Designing a Minibinder Against a Sigma-70 Factor

The target is an RNA polymerase sigma-70 factor from Reichenbachiella sp., possibly just one domain of it. The site is mostly helical, with oily side chains lying among charged and polar ones.

Target sequence: MKPEERIIIQELKKGNQVVFEHLFKTYYSGLVRFSEGILFDPFMAEDEVQQLFIYVWENVRKLEINTSLKAYLYQATRNRCLNRLKSIHVYDKNKILYREGILNSGELEYVEDEKTHQAIQAALKQLPDQQQQIARLKYLEGKKYAEVADVLNISVNTVKTQLSRAKAGLRKIMGRTLTCLLLILGL

The starting binder has 67 residues and two helices: DEERERLFDFLFEVAWEAYEPIVRRRVEEFRESGPTEEEAEEFEERIRRYFRIAFRQLLSRGRGLFS

The two are predicted to dock like this:
Amino acid sequence: MKPEERIIIQELKKGNQVVFEHLFKTYYSGLVRFSEGILFDPFMAEDEVQQLFIYVWENVRKLEINTSLKAYLYQATRNRCLNRLKSIHVYDKNKILYREGILNSGELEYVEDEKTHQAIQAALKQLPDQQQQIARLKYLEGKKYAEVADVLNISVNTVKTQLSRAKAGLRKIMGRTLTCLLLILGL
Amino acid sequence: DEERERLFDFLFEVAWEAYEPIVRRRVEEFRESGPTEEEAEEFEERIRRYFRIAFRQLLSRGRGLFS
Repeated sequence: MKPEERIIIQELKKGNQVVFEHLFKTYYSGLVRFSEGILFDPFMAEDEVQQLFIYVWENVRKLEINTSLKAYLYQATRNRCLNRLKSIHVYDKNKILYREGILNSGELEYVEDEKTHQAIQAALKQLPDQQQQIARLKYLEGKKYAEVADVLNISVNTVKTQLSRAKAGLRKIMGRTLTCLLLILGL
Repeated sequence: DEERERLFDFLFEVAWEAYEPIVRRRVEEFRESGPTEEEAEEFEERIRRYFRIAFRQLLSRGRGLFS
């Protein structure tokens, strides 16, 4: 731990409100953005970060901060967000449905849906043309493999092979997104 | 819009299929803690539902989808 962080912790233990306000202003926005990446809910993200700072203010004397103060705050925030997700999934089915309703309502969700569609289209456009055609015929138009094969005048085996390659390509394109999902699930 | 949702469902299934074995292992660990088969199935469905919401939100933010 850096010496300046040790001083900050000692001042917090003394109840130094000025130091606490500085800590809050320094890390709040970063922790909220980090929490939004886990919770995907700006309201819940701010709530968890606010609760973390309240917890720190009330319990700093009991805290064992052996690494950096920044690392502690981010790790504690991650743990709170993951626990909140687990709590919602395990013990409150009605709250999960309520959160889904909130996420799908309002003007902000419409903007996010358009960005989602644009991201999907951009990912598809990175595939070779034949793979794009196969994916669109199969999944947008609901055609069976044989029907796709007939439309494109190729074998059913070629349709299956090219679709498998399309899925592999999409996984590479989505690599960062998939990594984020693994972290969120605690896997 | 049905077309947009079908495209989303396609990408979601691609993502889910890539991580389904990992999720299945997580569900098995949950089952070993004492829940019934029905509780384990509900847990997996909740994970899948949450994964779907999180996936949609990540796509909407544009972060890390494209290098």

Every structure and verdict here is computed, and none has been checked by experiment. Each mutant carries swaps in the binder and is compared with the template, the best design so far.

1. Problem: What does L7F/V14T, in the first helix, do? Solution: It is predicted to weaken binding, and no reliable complex emerges. In the template, Leu7 rests on target Ile120, Leu124 and Leu140, while Val14 meets target Lys167, Leu170, Arg171 and Met174. A ring may crowd the first patch, or a hydroxyl may suit the second poorly.

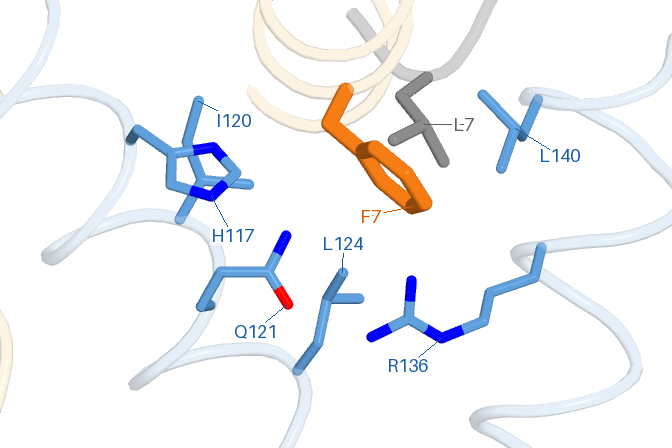
L7F near target Ile120, Leu124 and Leu140, with old side chains gray, new ones orange and target residues blue. These views use one predicted model apiece and draw its polar contacts as dashes; the text follows the consensus of the predictions, so the two can differ.

2. Problem: How does E17H/A18R fare? Solution: It underperforms in silico, with an uncertain placement. Binder Glu17 forms salt bridges with target Lys167 and Arg171, and binder Ala18 lies against that same arginine. Removing an acid and adding a base beside these positive charges is plausibly unfavorable.

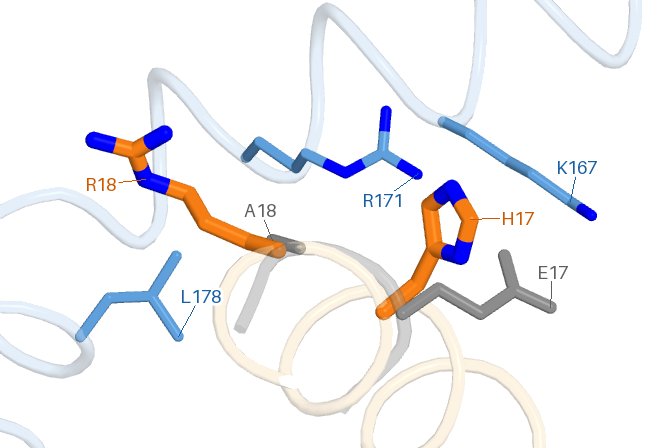
E17H/A18R laid onto the template's pose, near target Lys167 and Arg171.

3. Problem: What follows from F10L/I22A? Solution: The mutant is expected to be a weaker binder and cannot be placed reliably. The template's Phe10 nestles among target Leu124, Ala135, Tyr139, Lys167 and Leu170, and its Ile22 touches target Leu187. Both swaps remove oily surface, so either could be responsible.

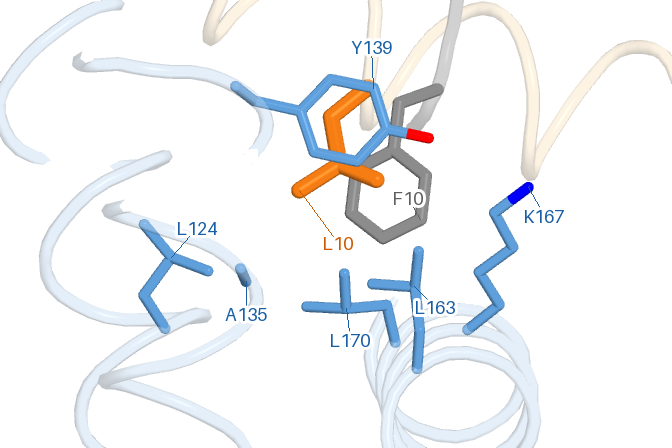
F10L among target Leu124, Ala135, Tyr139, Lys167 and Leu170.

4. Problem: What about L11E/I53Q, a swap in each helix? Solution: It is predicted to bind much more weakly, with no dependable pose. Binder Leu11 lies against target Ile120 and Met174, where burying a charge would probably be costly. Binder Ile53 has no lasting target contact, though its swap could affect the fold.

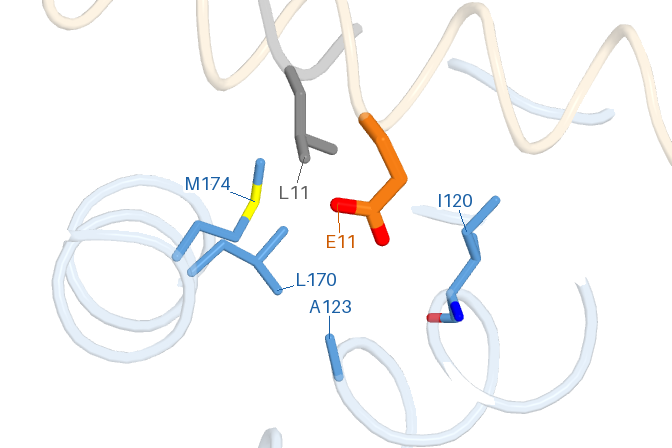
L11E near target Ile120, Leu170 and Met174.

5. Problem: How does R4Y/F55Y compare? Solution: It underperforms badly in silico and finds no convincing placement. The template's Arg4 pairs with target Glu114 and touches His117, while its Phe55 covers target Met174, Thr177 and Leu181. Tyrosine may be too wide at position 4, or bury an unpaired hydroxyl at 55.

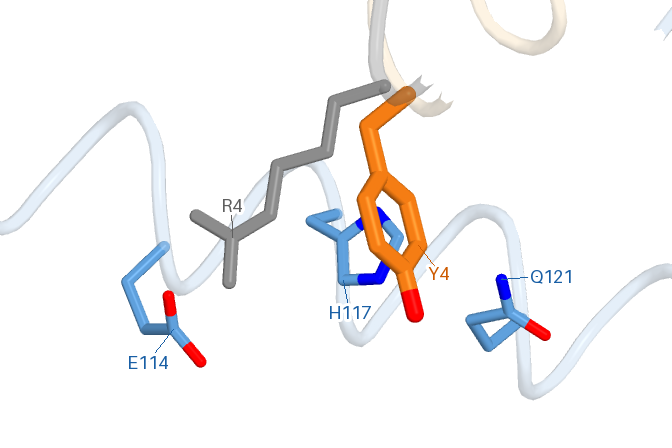
R4Y laid onto the template's pose, near target Glu114, His117 and Gln121.

6. Problem: What does R46L/F66M, in the second helix and the tail, change? Solution: Predicted binding stays about level. Binder position 46 makes no steady contact either way. Binder Phe66 touches target Ala119, Ala123 and Ile173, whereas Met66 holds onto nothing in a shifted pose, suggesting that this tail contact is dispensable.

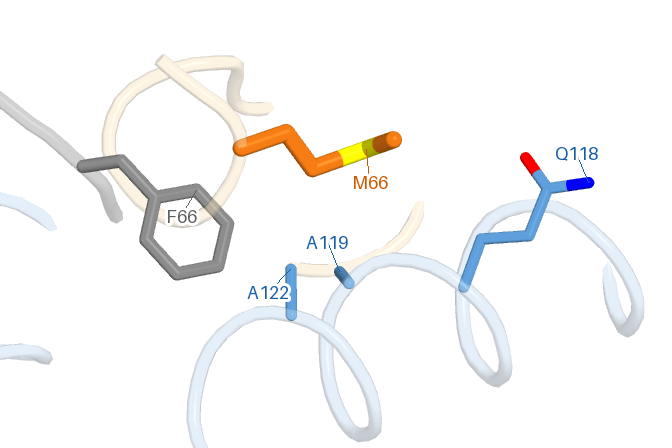
F66M with the old binder laid onto the new pose, near target Gln118, Ala119 and Ala122.

7. Problem: What is the effect of D1S/F51M? Solution: The mutant is predicted to bind more tightly and becomes the template. Binder Met51 touches target Leu181 and Leu185, as Phe51 does, and position 1 stays free. The pose shifts: binder Arg6 gains a hydrogen bond to the target's Tyr139 backbone and binder Arg56 reaches target Val111, while binder Arg6 and Leu59 lose packing against target Leu140 and Ile120, respectively. Flexible methionine may ease the fit, but neither swap is tested alone.

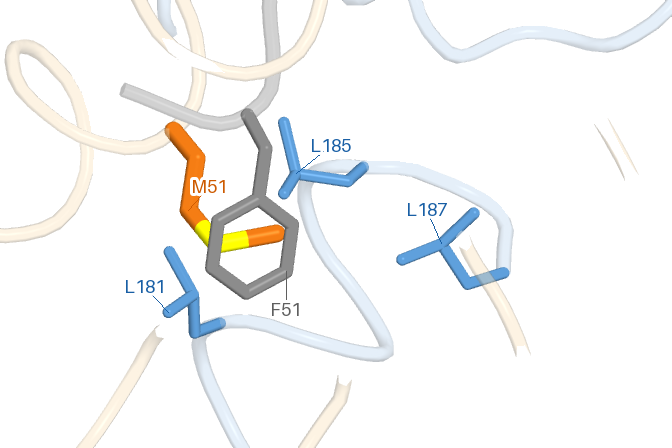
F51M beside target Leu181, Leu185 and Leu187.

8. Problem: What does R46K/R61Y do to this template? Solution: It performs about equally in silico and is not kept. Neither binder arginine has a steady partner. In a shifted pose, Lys46 meets target Glu100 and Tyr61 grazes target Arg33 and Gly37. Binder Tyr50 gains target Leu185 while binder Arg56 loses target Val111, apparently an even trade.

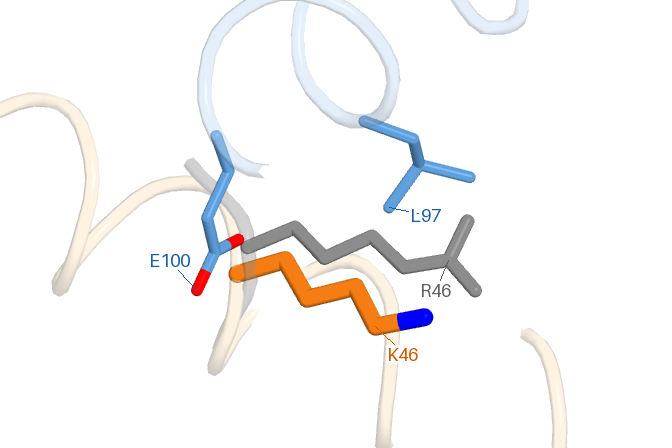
R46K with the old binder laid onto the new pose, near target Leu97 and Glu100.

9. Problem: How does F10V/R49F fare? Solution: It is expected to be a far weaker binder, with no trustworthy pose. The template's Phe10 contacts target Tyr139, Lys167 and Leu170, while its Arg49 has no steady partner. As with leucine earlier, a smaller residue at 10 probably underfills the pocket, though each comes with another swap.

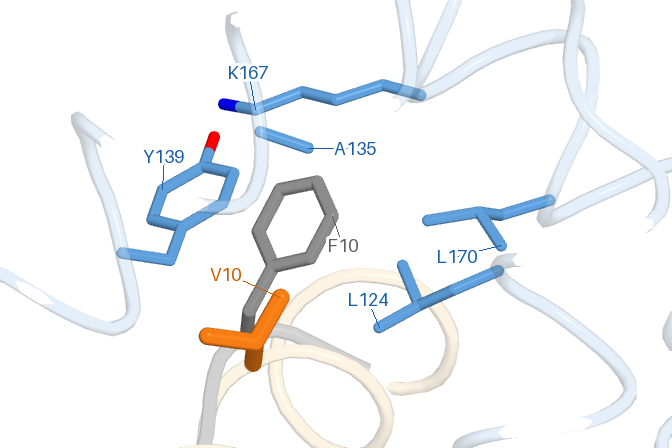
F10V among target Ala135, Tyr139, Lys167 and Leu170.

10. Problem: What follows from R4T/Y19L? Solution: It is predicted to strengthen binding greatly and becomes the template. Binder Arg4's salt bridges to target Asp113 and Glu114 give way to Thr4, which sits against target Asp113, Thr116 and His117 and hydrogen-bonds to the histidine. Binder Leu19 gives up tyrosine's hydrogen bond to the target's Leu178 backbone, but adds Leu181 to its contacts with Leu178 and Leu182. The binder's Ser1, Glu3 and Ile22 gain target Asp113, His117 and Leu182, respectively, while its Arg6, Phe8 and Arg56 lose contacts. Smaller side chains may let the helix seat more closely, though the credit cannot be divided.

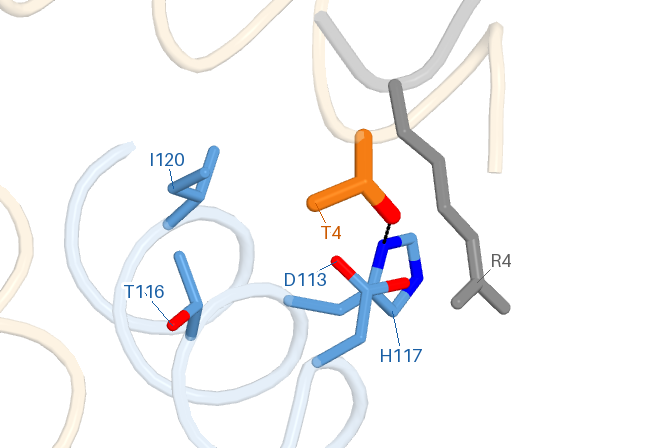
R4T with the old binder laid onto the new pose, near target Asp113, Thr116 and His117.

11. Problem: What about R46Q/Q57E, in the second helix? Solution: Predicted binding hardly moves, and the template stays. Binder Arg46 only brushes target Ile38 and Leu82, Gln46 brushes just Ile38, and position 57 remains unengaged. Both positions seem peripheral.

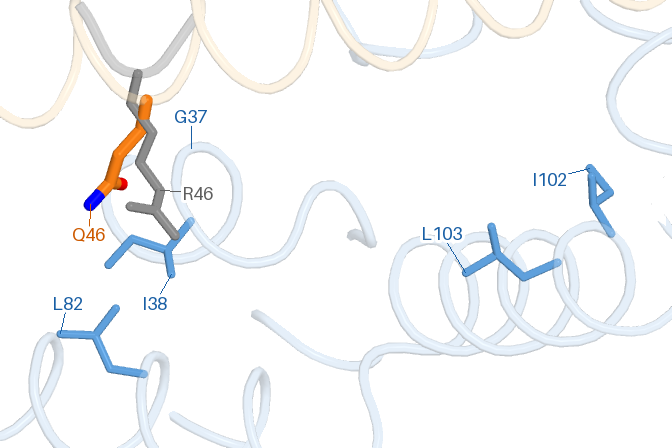
R46Q near target Gly37, Ile38 and Leu82.

12. Problem: How does R26K/Q57E compare? Solution: It ties with the template in silico. Binder Lys26 keeps arginine's contact with target Leu187 but drops the salt bridge to Glu36, and binder Glu57 again has no partner. Binder Ser33 also loses its backbone hydrogen bond to target Tyr74, so these polar links appear to add little.

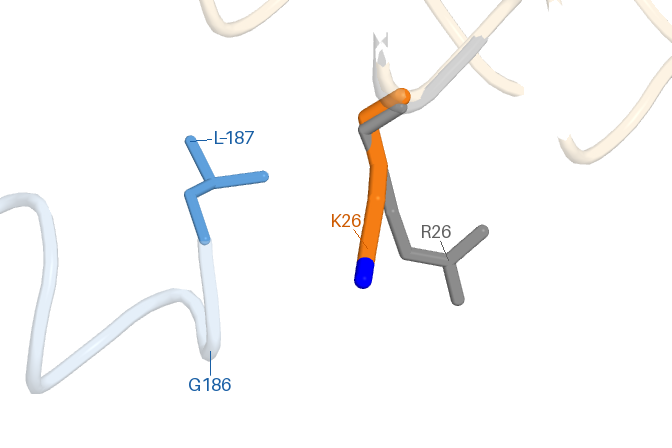
R26K with the old binder laid onto the new pose, near target Gly186 and Leu187.

13. Problem: What does F55I/G64T do? Solution: It is predicted to bind more weakly. Of binder Phe55's partners, target Met174, Thr177 and Leu181, Ile55 retains only Leu181. Binder position 64 skims target Arg176 either way. Other contacts come and go, but the lost ring is a likely cause, unless the tail needs glycine's flexibility.

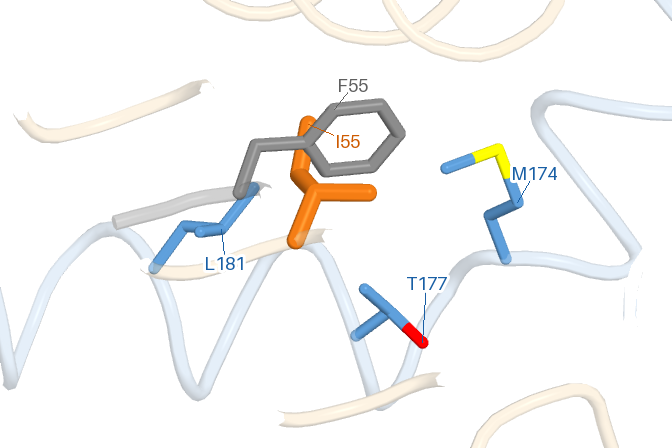
F55I beside target Met174, Thr177 and Leu181.

14. Problem: What is the effect of L58Q/L65V? Solution: The mutant is expected to bind about as well as the template. Binder Gln58 keeps leucine's contacts with target Thr177 and Ile184 but loses Cys180 and Leu181. Binder Val65 leans on target Thr177, replacing a backbone hydrogen bond. This edge of the oily patch apparently tolerates a neutral polar group.

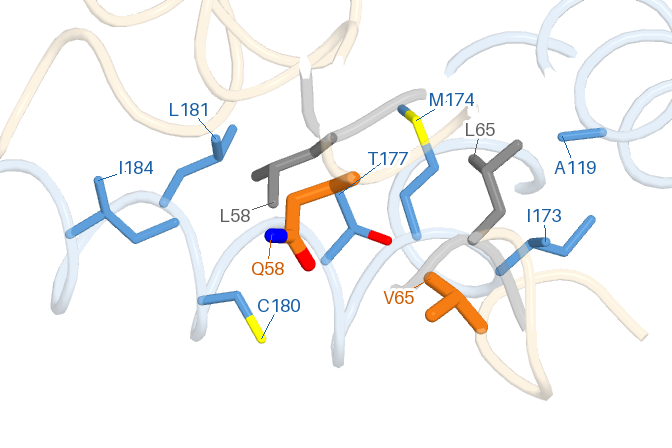
L58Q/L65V near target Thr177, Cys180, Leu181 and Ile184.

15. Problem: How does E17K/R63K fare? Solution: It leaves predicted binding essentially unchanged. In this template, binder Glu17 merely grazes target Lys167, and neither Lys17 nor position 63 holds a contact. This casts suspicion on A18R in the second mutant, although the templates differ.

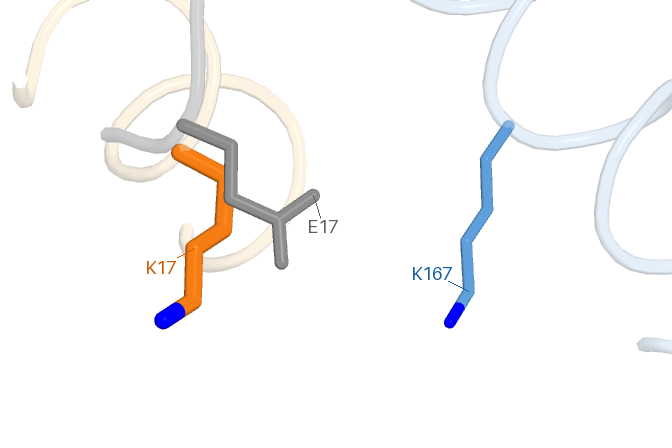
E17K near target Lys167.

16. Problem: What follows from L11M/S67V? Solution: It is a draw in silico. Binder Met11 keeps leucine's contacts with target Ile120 and Met174 and adds Leu170. Binder position 67 moves from target Arg176 to Ile173, forming a backbone hydrogen bond. Unlike glutamate, methionine preserves the oily character that position 11 seems to need.

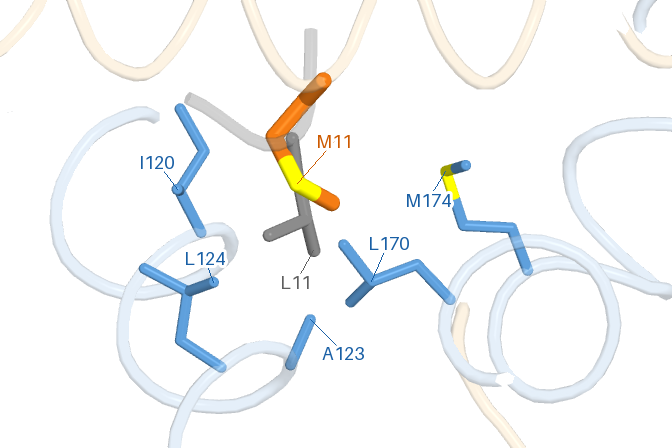
L11M among target Ile120, Leu170 and Met174.

17. Problem: What does Y50F/L65V change? Solution: Binding is predicted to be much the same. Binder Phe50 keeps tyrosine's contact with target Phe40 and adds Ile184 and Leu185. Binder Val65 retains the backbone hydrogen bond to target Thr177 and also rests against it. The contacts do not explain why this brings no gain.

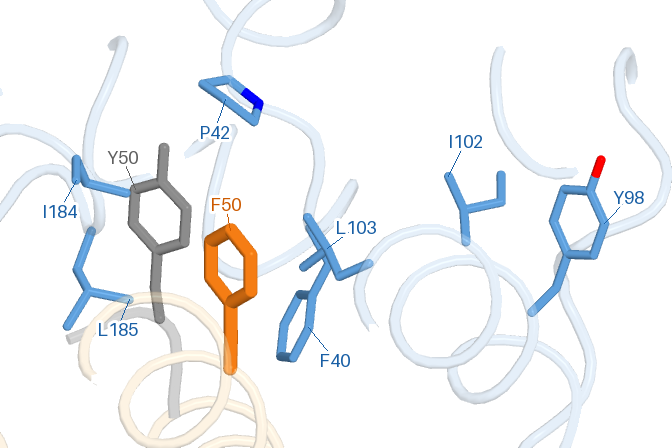
Y50F near target Phe40, Ile184 and Leu185.

18. Problem: How does V23F/L65Y compare? Solution: It underperforms in silico. Binder Val23 scarcely reaches target Leu187, whereas Phe23 presses on Leu185 and Leu187. Binder Tyr65 keeps the backbone bond to target Thr177. The pose shifts, and binder Glu3, Phe30 and Ser33 lose target His117, Phe34 and Tyr74, respectively, though binder Phe8 regains target Ile120. The added bulk may displace the binder.

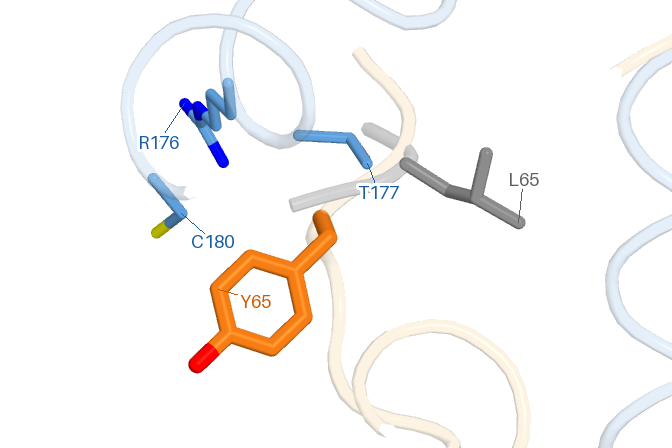
L65Y with the old binder laid onto the new pose, near target Arg176, Thr177 and Cys180.

The best design overall is the tenth mutant, carrying D1S/R4T/Y19L/F51M. It is expected to be a far stronger binder than the start, and its interface is modelled with confidence.

Final sequence: SEETERLFDFLFEVAWEALEPIVRRRVEEFRESGPTEEEAEEFEERIRRYMRIAFRQLLSRGRGLFS

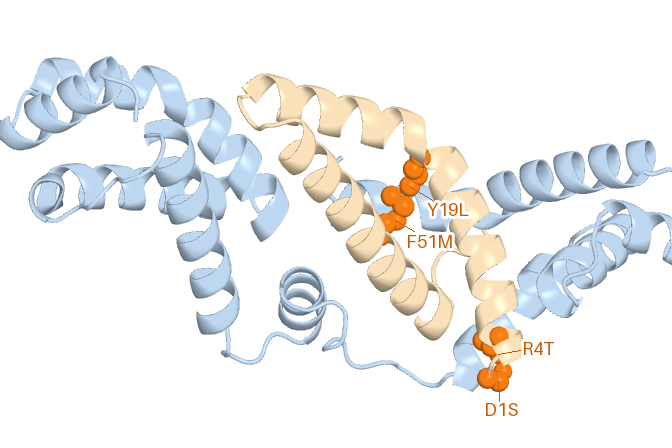
The final complex, with the target pale blue, the binder pale orange and side chains that differ from the start as orange spheres.

What does this target want? Reading the paired swaps cautiously, the predictions favor a hydrophobic stripe on the binder's first helix: Leu7, Phe10, Leu or Met at 11, and Val14, facing target Ile120, Leu124, Tyr139, Leu170 and Met174. They favor Phe55 over target Met174, Thr177 and Leu181, with Leu19 and Met51 around Leu181, and a small hydrogen-bonding residue such as Thr4 beside target His117.

Binder positions 46, 57 and 63 look tolerant, and extra contacts alone do not ensure a predicted gain. The changes to avoid appear to be shrinking the rings at 10 or 55, adding charge or hydroxyls to the oily core, placing arginine at 18 beside target Arg171, and introducing bulky rings at 4, 7, 23 or 65.